A binder for this site on the Mut7-C RNAse domain-containing protein from the TACK group must fit a chemically mixed surface, where acidic side chains lie among prolines, aliphatic residues and exposed backbone. All structures and binding outcomes here come from computation, and none has been measured.

Target sequence: MAKLLLDSMCGRIARWLRFLGFDVVYAQDMEDDDIIKVARSTARVIVTRDRGLHLKALKLGLPSILLTSTNHVKNMAVILRSLDVLPSLPPVKTRCPLCNSPLIEVKAEDVKELLPSSNIATRYDKFWICPSCDKVYWIGSHWKNIKKVLDEILKEMREECDENCSR

Starting binder sequence: QLEYRVDENGVIHLVSEDEEEARAWQKALDEVLELFTEEQRKELARIAREKAGEKGIRKAGNLIIQLYRVARKHGVNLEEIRRIYRRV

Modelled complex:
Amino acid sequence: MAKLLLDSMCGRIARWLRFLGFDVVYAQDMEDDDIIKVARSTARVIVTRDRGLHLKALKLGLPSILLTSTNHVKNMAVILRSLDVLPSLPPVKTRCPLCNSPLIEVKAEDVKELLPSSNIATRYDKFWICPSCDKVYWIGSHWKNIKKVLDEILKEMREECDENCSR
Amino acid sequence: QLEYRVDENGVIHLVSEDEEEARAWQKALDEVLELFTEEQRKELARIAREKAGEKGIRKAGNLIIQLYRVARKHGVNLEEIRRIYRRV
């Protein structure tokens, strides 16, 4: 699985990629030369809206994905197609959207006292903890929004394939 | 699926189908446990063994919860624990 480096203009996309299980470094307040150094030393694919950075990376032989749309779903589809990845729904492995640490599974009974209300532990059965953030995550009412976005991303990927593959 | 078990000597072992993952998390756990006193490590191991129950194995998320509880109880440096786990 490719590791990614996203520049400062890609924060929401970084969170979605982490949810899908990608190792994503989010490069806030970094100069182009520093981004390139980090990408090379960590073997990460650059993802950027900055055409100048993109072209510079390609000239230096580094993999780079240029995002050109204001549509989050289209940009996610471009990334996933470029990486040749079809994400699982729901993801088998996931990462903390805030800090990128892999999330660790935990039983509902074990997080009951950490939840905002006790009925969450009885209503949902899949929970994770981030060992770095000390935060509990679960798939609840937020899941409907996540699933809708993921379904749209997958649909966009299939439509692009149909246009390019059906000749 | 990261899990843990506690051996007869009170040593906590992390296990996974992905052995490289288990080794990385084990290294982090060992480093975190250096922040604890011997008494505190024994307390954690006793709690972890109890939580593992008759099966002797449990999802590692429970260990993370208990580790932070013991750390909070005894004033162990929580930010250092978080920093160590960030590097995994």
């Amino acid at each position: 699985m490719a590791k990614l480096l996203l520049d400062s203009m890609c924060g929401r996309i970084a969170r979605w990629l982490r949810f899908l299980g990608f190792d994503v470094v989010y490069a806030q307040d970094m100069e182009d030369d520093d981004i390139i150094k980090v990408a090379r030393s960590t073997a990460r694919v650059i993802v950027t809206r900055d055409r100048g950075l993109h072209l510079k990376a390609l000239k230096l032989g580094l993999p780079s994905i240029l995002l050109t749309s204001t549509n989050h779903v289209k940009n996610m589809a471009v990334i996933l197609r470029s990486l040749d990845v079809l994400p699982s729904l729901p993801p088998v492995k996931t990462r903390c959207p805030l800090c990128n640490s892999p999330l660790i599974e935990v039983k509902a009974e074990d997080v009951k006292e950490l939840l905002p209300s006790s009925n969450i532990a009885t209503r949902y059965d899949k929970f994770w903890i981030c060992p770095s953030c000390d935060k509990v995550y679960w798939i609840g009412s937020h899941w409907k929004n996540i699933k809708k976005v993921l379904d749209e991303i997958l649909k966009e990927m299939r439509e692009e394939c149909d246009e390019n593959c059906s000749r | 699926q990261l899990e843990y078990r506690v051996d007869e000597n009170g040593v906590i072992h992390l296990v996974s189908e992905d052995e490289e993952e288990a080794r990385a998390w084990q290294k982090a756990l060992d480093e975190v446990l250096e922040l604890f006193t011997e008494e505190q490590r024994k307390e954690l191991a006793r709690i972890a063994r109890e939580k593992a129950g008759e099966k002797g194995i449990r999802k590692a998320g429970n260990l993370i919860i208990q580790l932070y509880r013991v750390a909070r109880k005894h004033g162990v440096n929580l930010e250092e624990i978080r920093r160590i786990y960030r590097r995994v």

The starting design, an 88-residue helical minibinder, serves as the current lead until a mutant outperforms it. Every swap is in the binder.

## Mutant 1

Upon p.Asp18Glu + p.Ala60Leu, the complex is predicted to form far less readily. Originally, Asp18 grazes target Lys93, and Ala60 grazes target Ile104 and Glu105. The larger side chains might cause crowding, but no reliable pose emerges to show it.

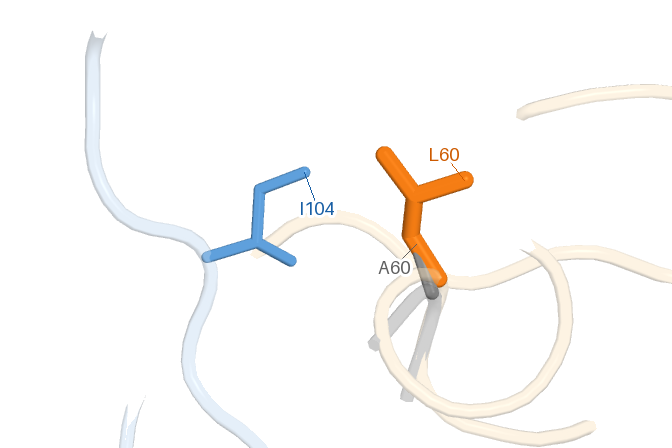
The p.Ala60Leu swap beside target Ile104, with the old side chain gray, the new one orange and target residues blue. These views use one predicted model apiece and draw its polar contacts as dashes; the description keeps to bonds found in a majority of the models.

## Mutant 2

For p.Lys59Arg + p.Arg82Glu, binding probably deteriorates sharply, and the pose becomes uncertain. In the current lead, Lys59 forms a salt bridge with target Glu105, and Arg82 with target Asp134. Glu82 may be repelled by that aspartate.

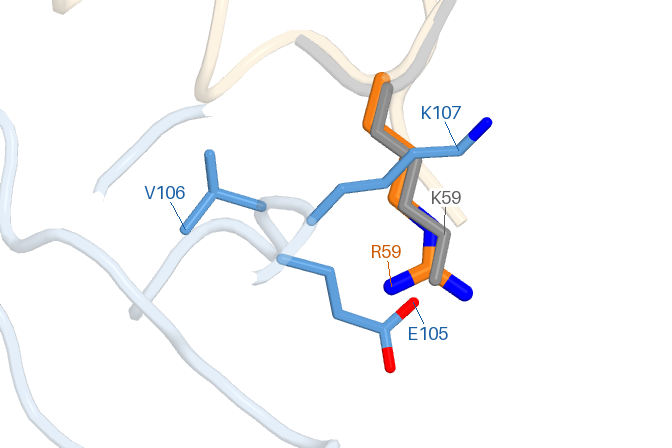
The p.Lys59Arg swap, laid onto the earlier design's pose, with target Glu105, Val106 and Lys107.

## Mutant 3

Against the target, p.Arg69Val is modelled as performing worse than the current lead, with no dependable pose. Arg69 only brushes target Glu113, so contacts explain little. Valine's lack of charge or poor helix propensity may matter.

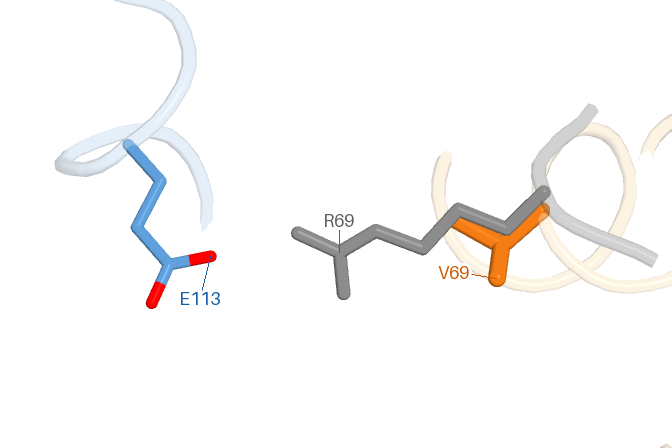
The p.Arg69Val swap near target Glu113.

## Mutant 4

The takeaway for p.Lys59Arg alone is that predicted binding deteriorates. Arginine keeps the positive charge that pairs with target Glu105, yet the binder is no longer placed reliably. Lysine's slimmer shape may therefore count as well.

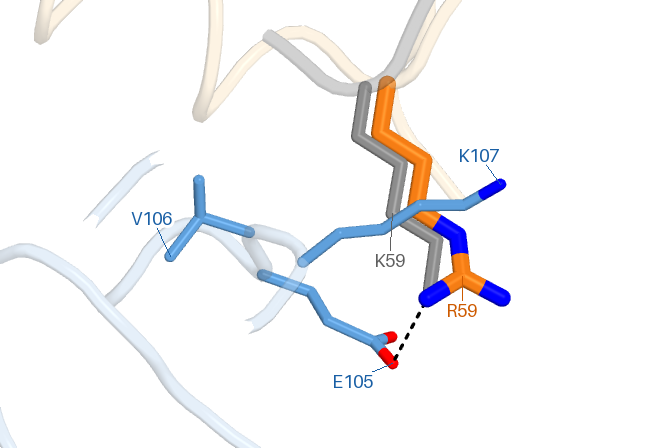
The p.Lys59Arg swap with target Glu105, Val106 and Lys107.

## Mutant 5

Upon p.Lys59Asn + p.Gly61Val, the modelled complex forms much less readily, and its geometry is unresolved. Asn59 cannot make the salt bridge to target Glu105. Gly61, in the binder's third helix, hydrogen-bonds backbone to backbone with the same residue, a close approach that valine could obstruct.

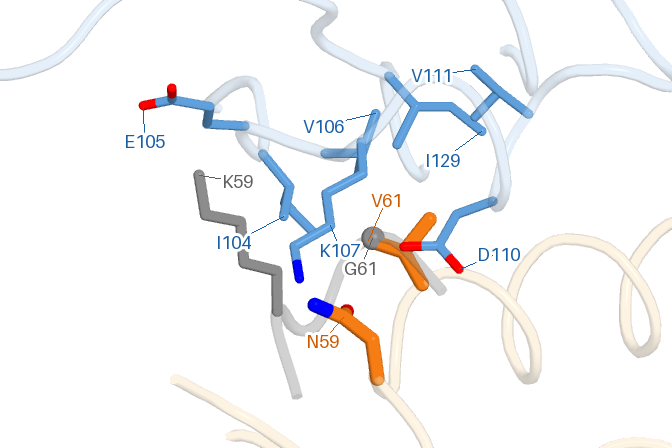
The p.Lys59Asn and p.Gly61Val swaps with target residues including Ile104, Glu105 and Val106.

## Mutant 6

For p.Lys59Glu, binding probably deteriorates, and no trustworthy pose results. The swap puts a negative charge where lysine pairs with target Glu105. Repulsion is plausible, but arginine also fares worse, so losing lysine's particular fit may be the common cause.

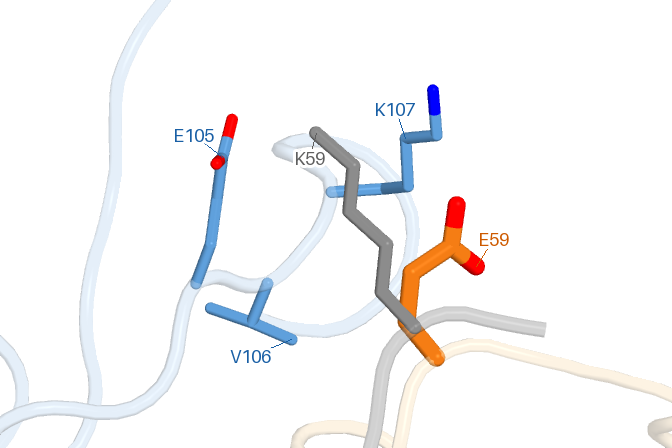
The p.Lys59Glu swap with target Glu105, Val106 and Lys107.

## Mutant 7

The p.Glu21Leu + p.Arg86Lys mutant performs worse than the current lead in the prediction, and its placement is uncertain. Leu21 removes a charge lying near target Lys93. Arg86 rests against target Ser132 and bonds to it through its backbone, which lysine could also do. These contacts do not identify a cause.

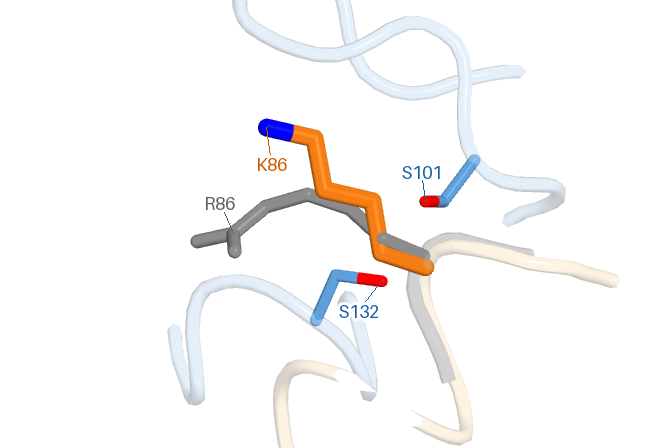
The p.Arg86Lys swap with target Ser101 and Ser132.

## Mutant 8

With p.Arg58Ser + p.Lys59Trp, expected binding deteriorates and no firm pose is found. These binder loop positions originally form salt bridges, Arg58 with target Glu109 and Asp110, and Lys59 with target Glu105. Neutralizing both plausibly weakens attraction to this acidic patch.

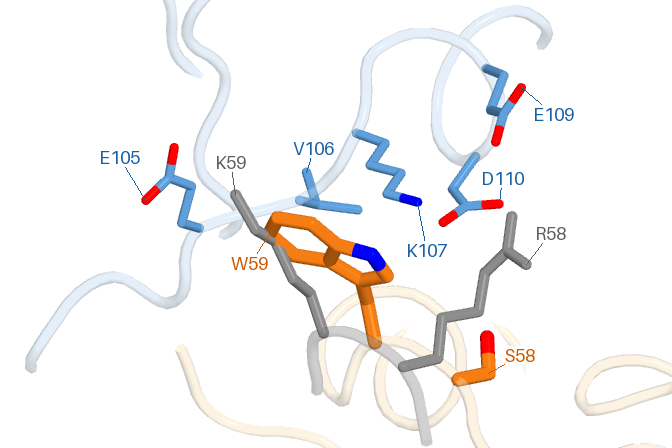
The p.Arg58Ser and p.Lys59Trp swaps with target Glu105, Lys107, Glu109 and Asp110.

## Mutant 9

Upon p.Arg58Lys + p.Ile65His, the complex is predicted to form far less readily, with no settled pose. Lys58 preserves the charge, while His65 puts a polar ring where isoleucine lies against target Asp110 and Leu114. Lost hydrophobic contact is a likely factor, though neither swap is isolated.

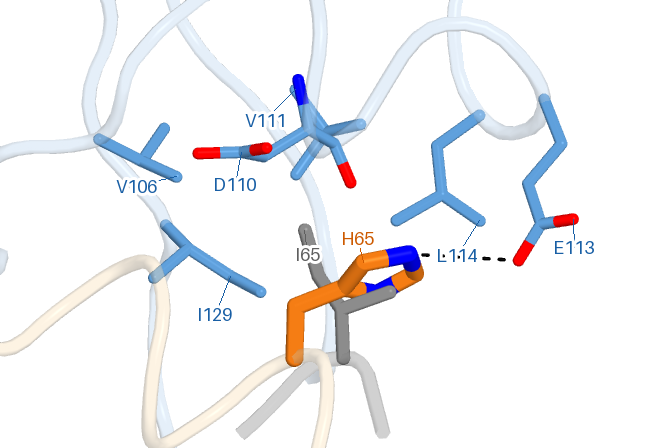
The p.Ile65His swap with target residues including Asp110, Leu114 and Ile129.

## Mutant 10

For p.Arg72Asn, binding probably deteriorates greatly, and the pose is unreliable. Arg72 reaches from the binder's third helix to form a salt bridge with target Asp134. Short, neutral asparagine cannot reproduce it, which suggests that reach and charge matter here.

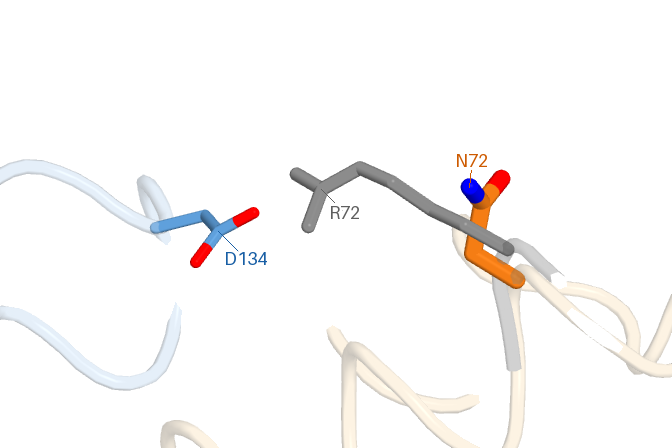
The p.Arg72Asn swap with target Asp134.

## Mutant 11

The p.Tyr68Trp + p.Tyr85Trp mutant is modelled as performing better than the current lead, and replaces it. Like tyrosine, Trp68 hydrogen-bonds to the backbone of target Pro131 and lies against target Asp134. Trp85, in the fourth helix, covers target Pro131 and now Ser132, though its backbone bond to that serine disappears.

Binder Ile65 also gains contact with target Ile129, and binder Arg82 gains a hydrogen bond to the backbone of target Ser132. The broader rings may cover this target loop more fully, but their contributions cannot be separated.

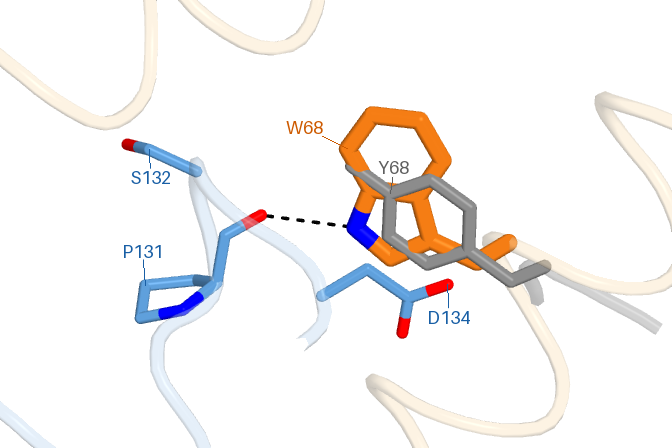
The p.Tyr68Trp swap with target Pro131, Ser132 and Asp134.

## Mutant 12

The takeaway for p.Ala60Thr + p.Ile64Met is a steep decline in predicted binding, without a credible pose. Ile64 sits among target Ile104, Ile129 and Pro131, which flexible methionine may fit less snugly. Thr60 could also contribute, since it again enlarges the alanine beside target Ile104.

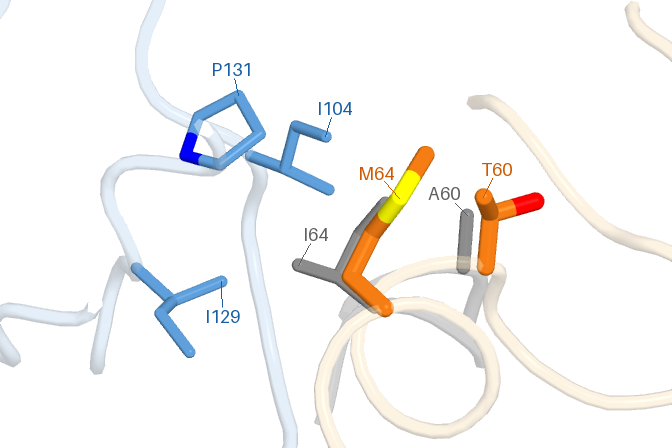
The p.Ala60Thr and p.Ile64Met swaps with target Ile104, Ile129 and Pro131.

## Mutant 13

Upon p.Asn62Val + p.Arg72Lys, the modelled complex forms less readily. Val62 still touches target Asp110 but lacks asparagine's hydrogen bond, while Lys72 keeps the salt bridge to target Asp134. Binder Arg58 loses target Glu109, and binder Lys59 loses target Glu105, so a loosened loop may explain the decline.

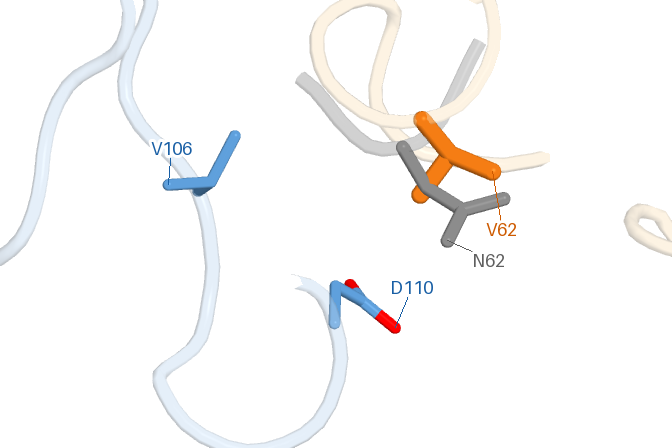
The p.Asn62Val swap with target Val106 and Asp110.

## Mutant 14

For p.Asn62Gln + p.Arg72Ala, binding probably deteriorates. Gln62 touches target Asp110 without the hydrogen bond, and Ala72 gives up the salt bridge to target Asp134, a loss that may again be costly. Packing also shifts: binder Trp68 gains target Ile129 as binder Ile64 loses it, and binder Trp25 and Trp85 lose target Pro131 and Ser132, respectively.

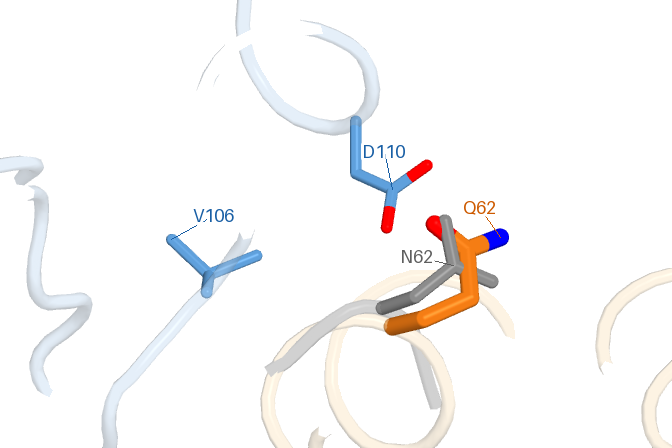
The p.Asn62Gln swap with target Val106 and Asp110.

## Mutant 15

The p.Arg82Lys + p.Arg86Gly mutant is predicted to perform worse than the current lead. Arg82 hydrogen-bonds to target Ser132 and rests against it, whereas Lys82 only skims it. Gly86 gains a backbone bond to that serine where arginine makes light contact. This apparently does not compensate, and glycine may also destabilize the binder's fourth helix.

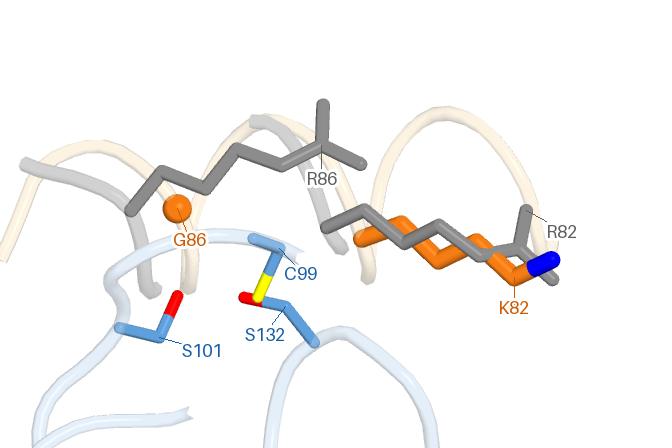
The p.Arg82Lys and p.Arg86Gly swaps with target Cys99, Ser101 and Ser132.

## Mutant 16

With p.Trp25Phe, expected binding improves, and the swap joins the current lead. In the binder's first helix, the smaller ring keeps target Pro102 and Ile104 but releases Pro131. Binder Leu2 now reaches target Ile104, while binder Ile65 loses target Ile129 and binder Arg82 loses some contact with target Ser132. Phenylalanine may seat more comfortably, although these contacts do not clearly explain the gain.

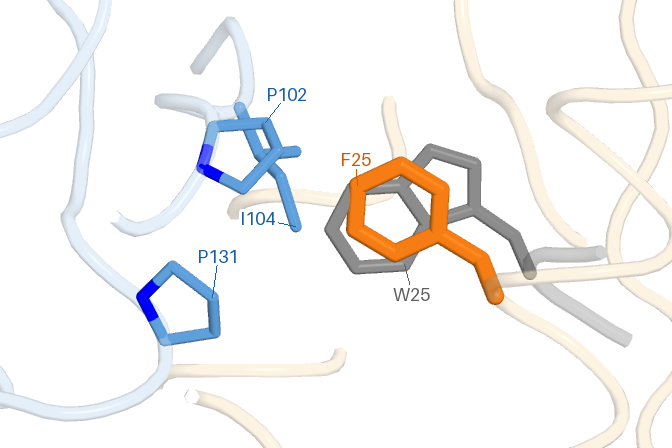
The p.Trp25Phe swap with target Pro102, Ile104 and Pro131.

## Mutant 17

Upon p.Arg58Tyr + p.Asn62Phe, the complex is predicted to form more readily, and both swaps are kept. Tyr58 trades arginine's salt bridges for contact with target Lys107 and Asp110, including a hydrogen bond to the latter. Phe62 lies against target Asp110 without asparagine's hydrogen bond, so that bond appears dispensable.

Binder Lys51 takes over the salt bridges to target Glu109 and Asp110, and binder Lys59 shifts its packing from target Glu105 to Lys107. The pair may add aromatic coverage while charge pairing survives through another residue.

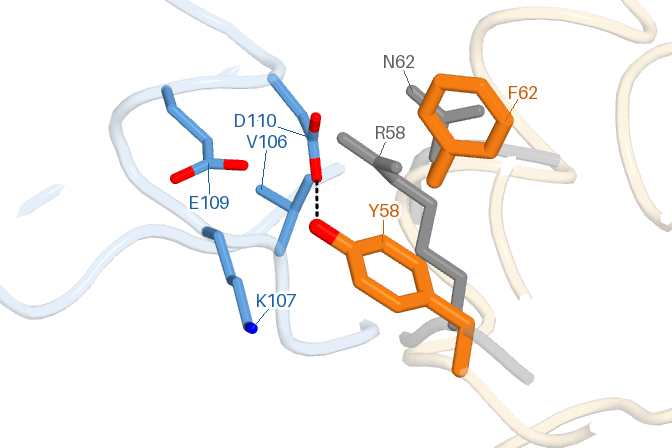
The p.Arg58Tyr and p.Asn62Phe swaps with target Val106, Lys107, Glu109 and Asp110.

## Overall result

The best design carries p.Trp25Phe + p.Arg58Tyr + p.Asn62Phe + p.Tyr68Trp + p.Tyr85Trp. It is predicted to bind far better than the starting design, with a confidently modelled interface.

Final binder sequence: QLEYRVDENGVIHLVSEDEEEARAFQKALDEVLELFTEEQRKELARIAREKAGEKGIYKAGFLIIQLWRVARKHGVNLEEIRRIWRRV

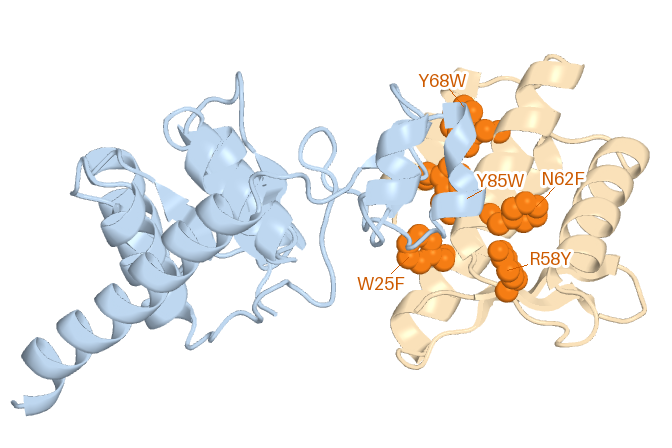
The whole final complex, with the target pale blue, the binder pale orange and side chains that differ from the start as orange spheres.

## What the target wants

The predictions favor a nonpolar center, with binder Phe25 on target Pro102 and Ile104, binder Ile64 among target Ile104, Ile129 and Pro131, and binder Ile65 on target Leu114. Aromatic pairs suit the flanks: binder Trp68 and Trp85 around target Pro131, and binder Tyr58 and Phe62 over target Asp110. The target's acidic residues call for positive partners, with binder Lys59 for Glu105, Lys51 for Glu109 and Asp110, and Arg72 for Asp134.

The predictions most directly disfavor replacing binder Lys59, even with arginine, or putting asparagine at binder position 72 or valine at 69. Paired swaps suggest, less firmly, keeping binder Ala60 and Gly61 small, retaining both central isoleucines, and leaving binder Arg82 beside target Ser132. Even swaps that preserve charge cannot be assumed safe on this surface.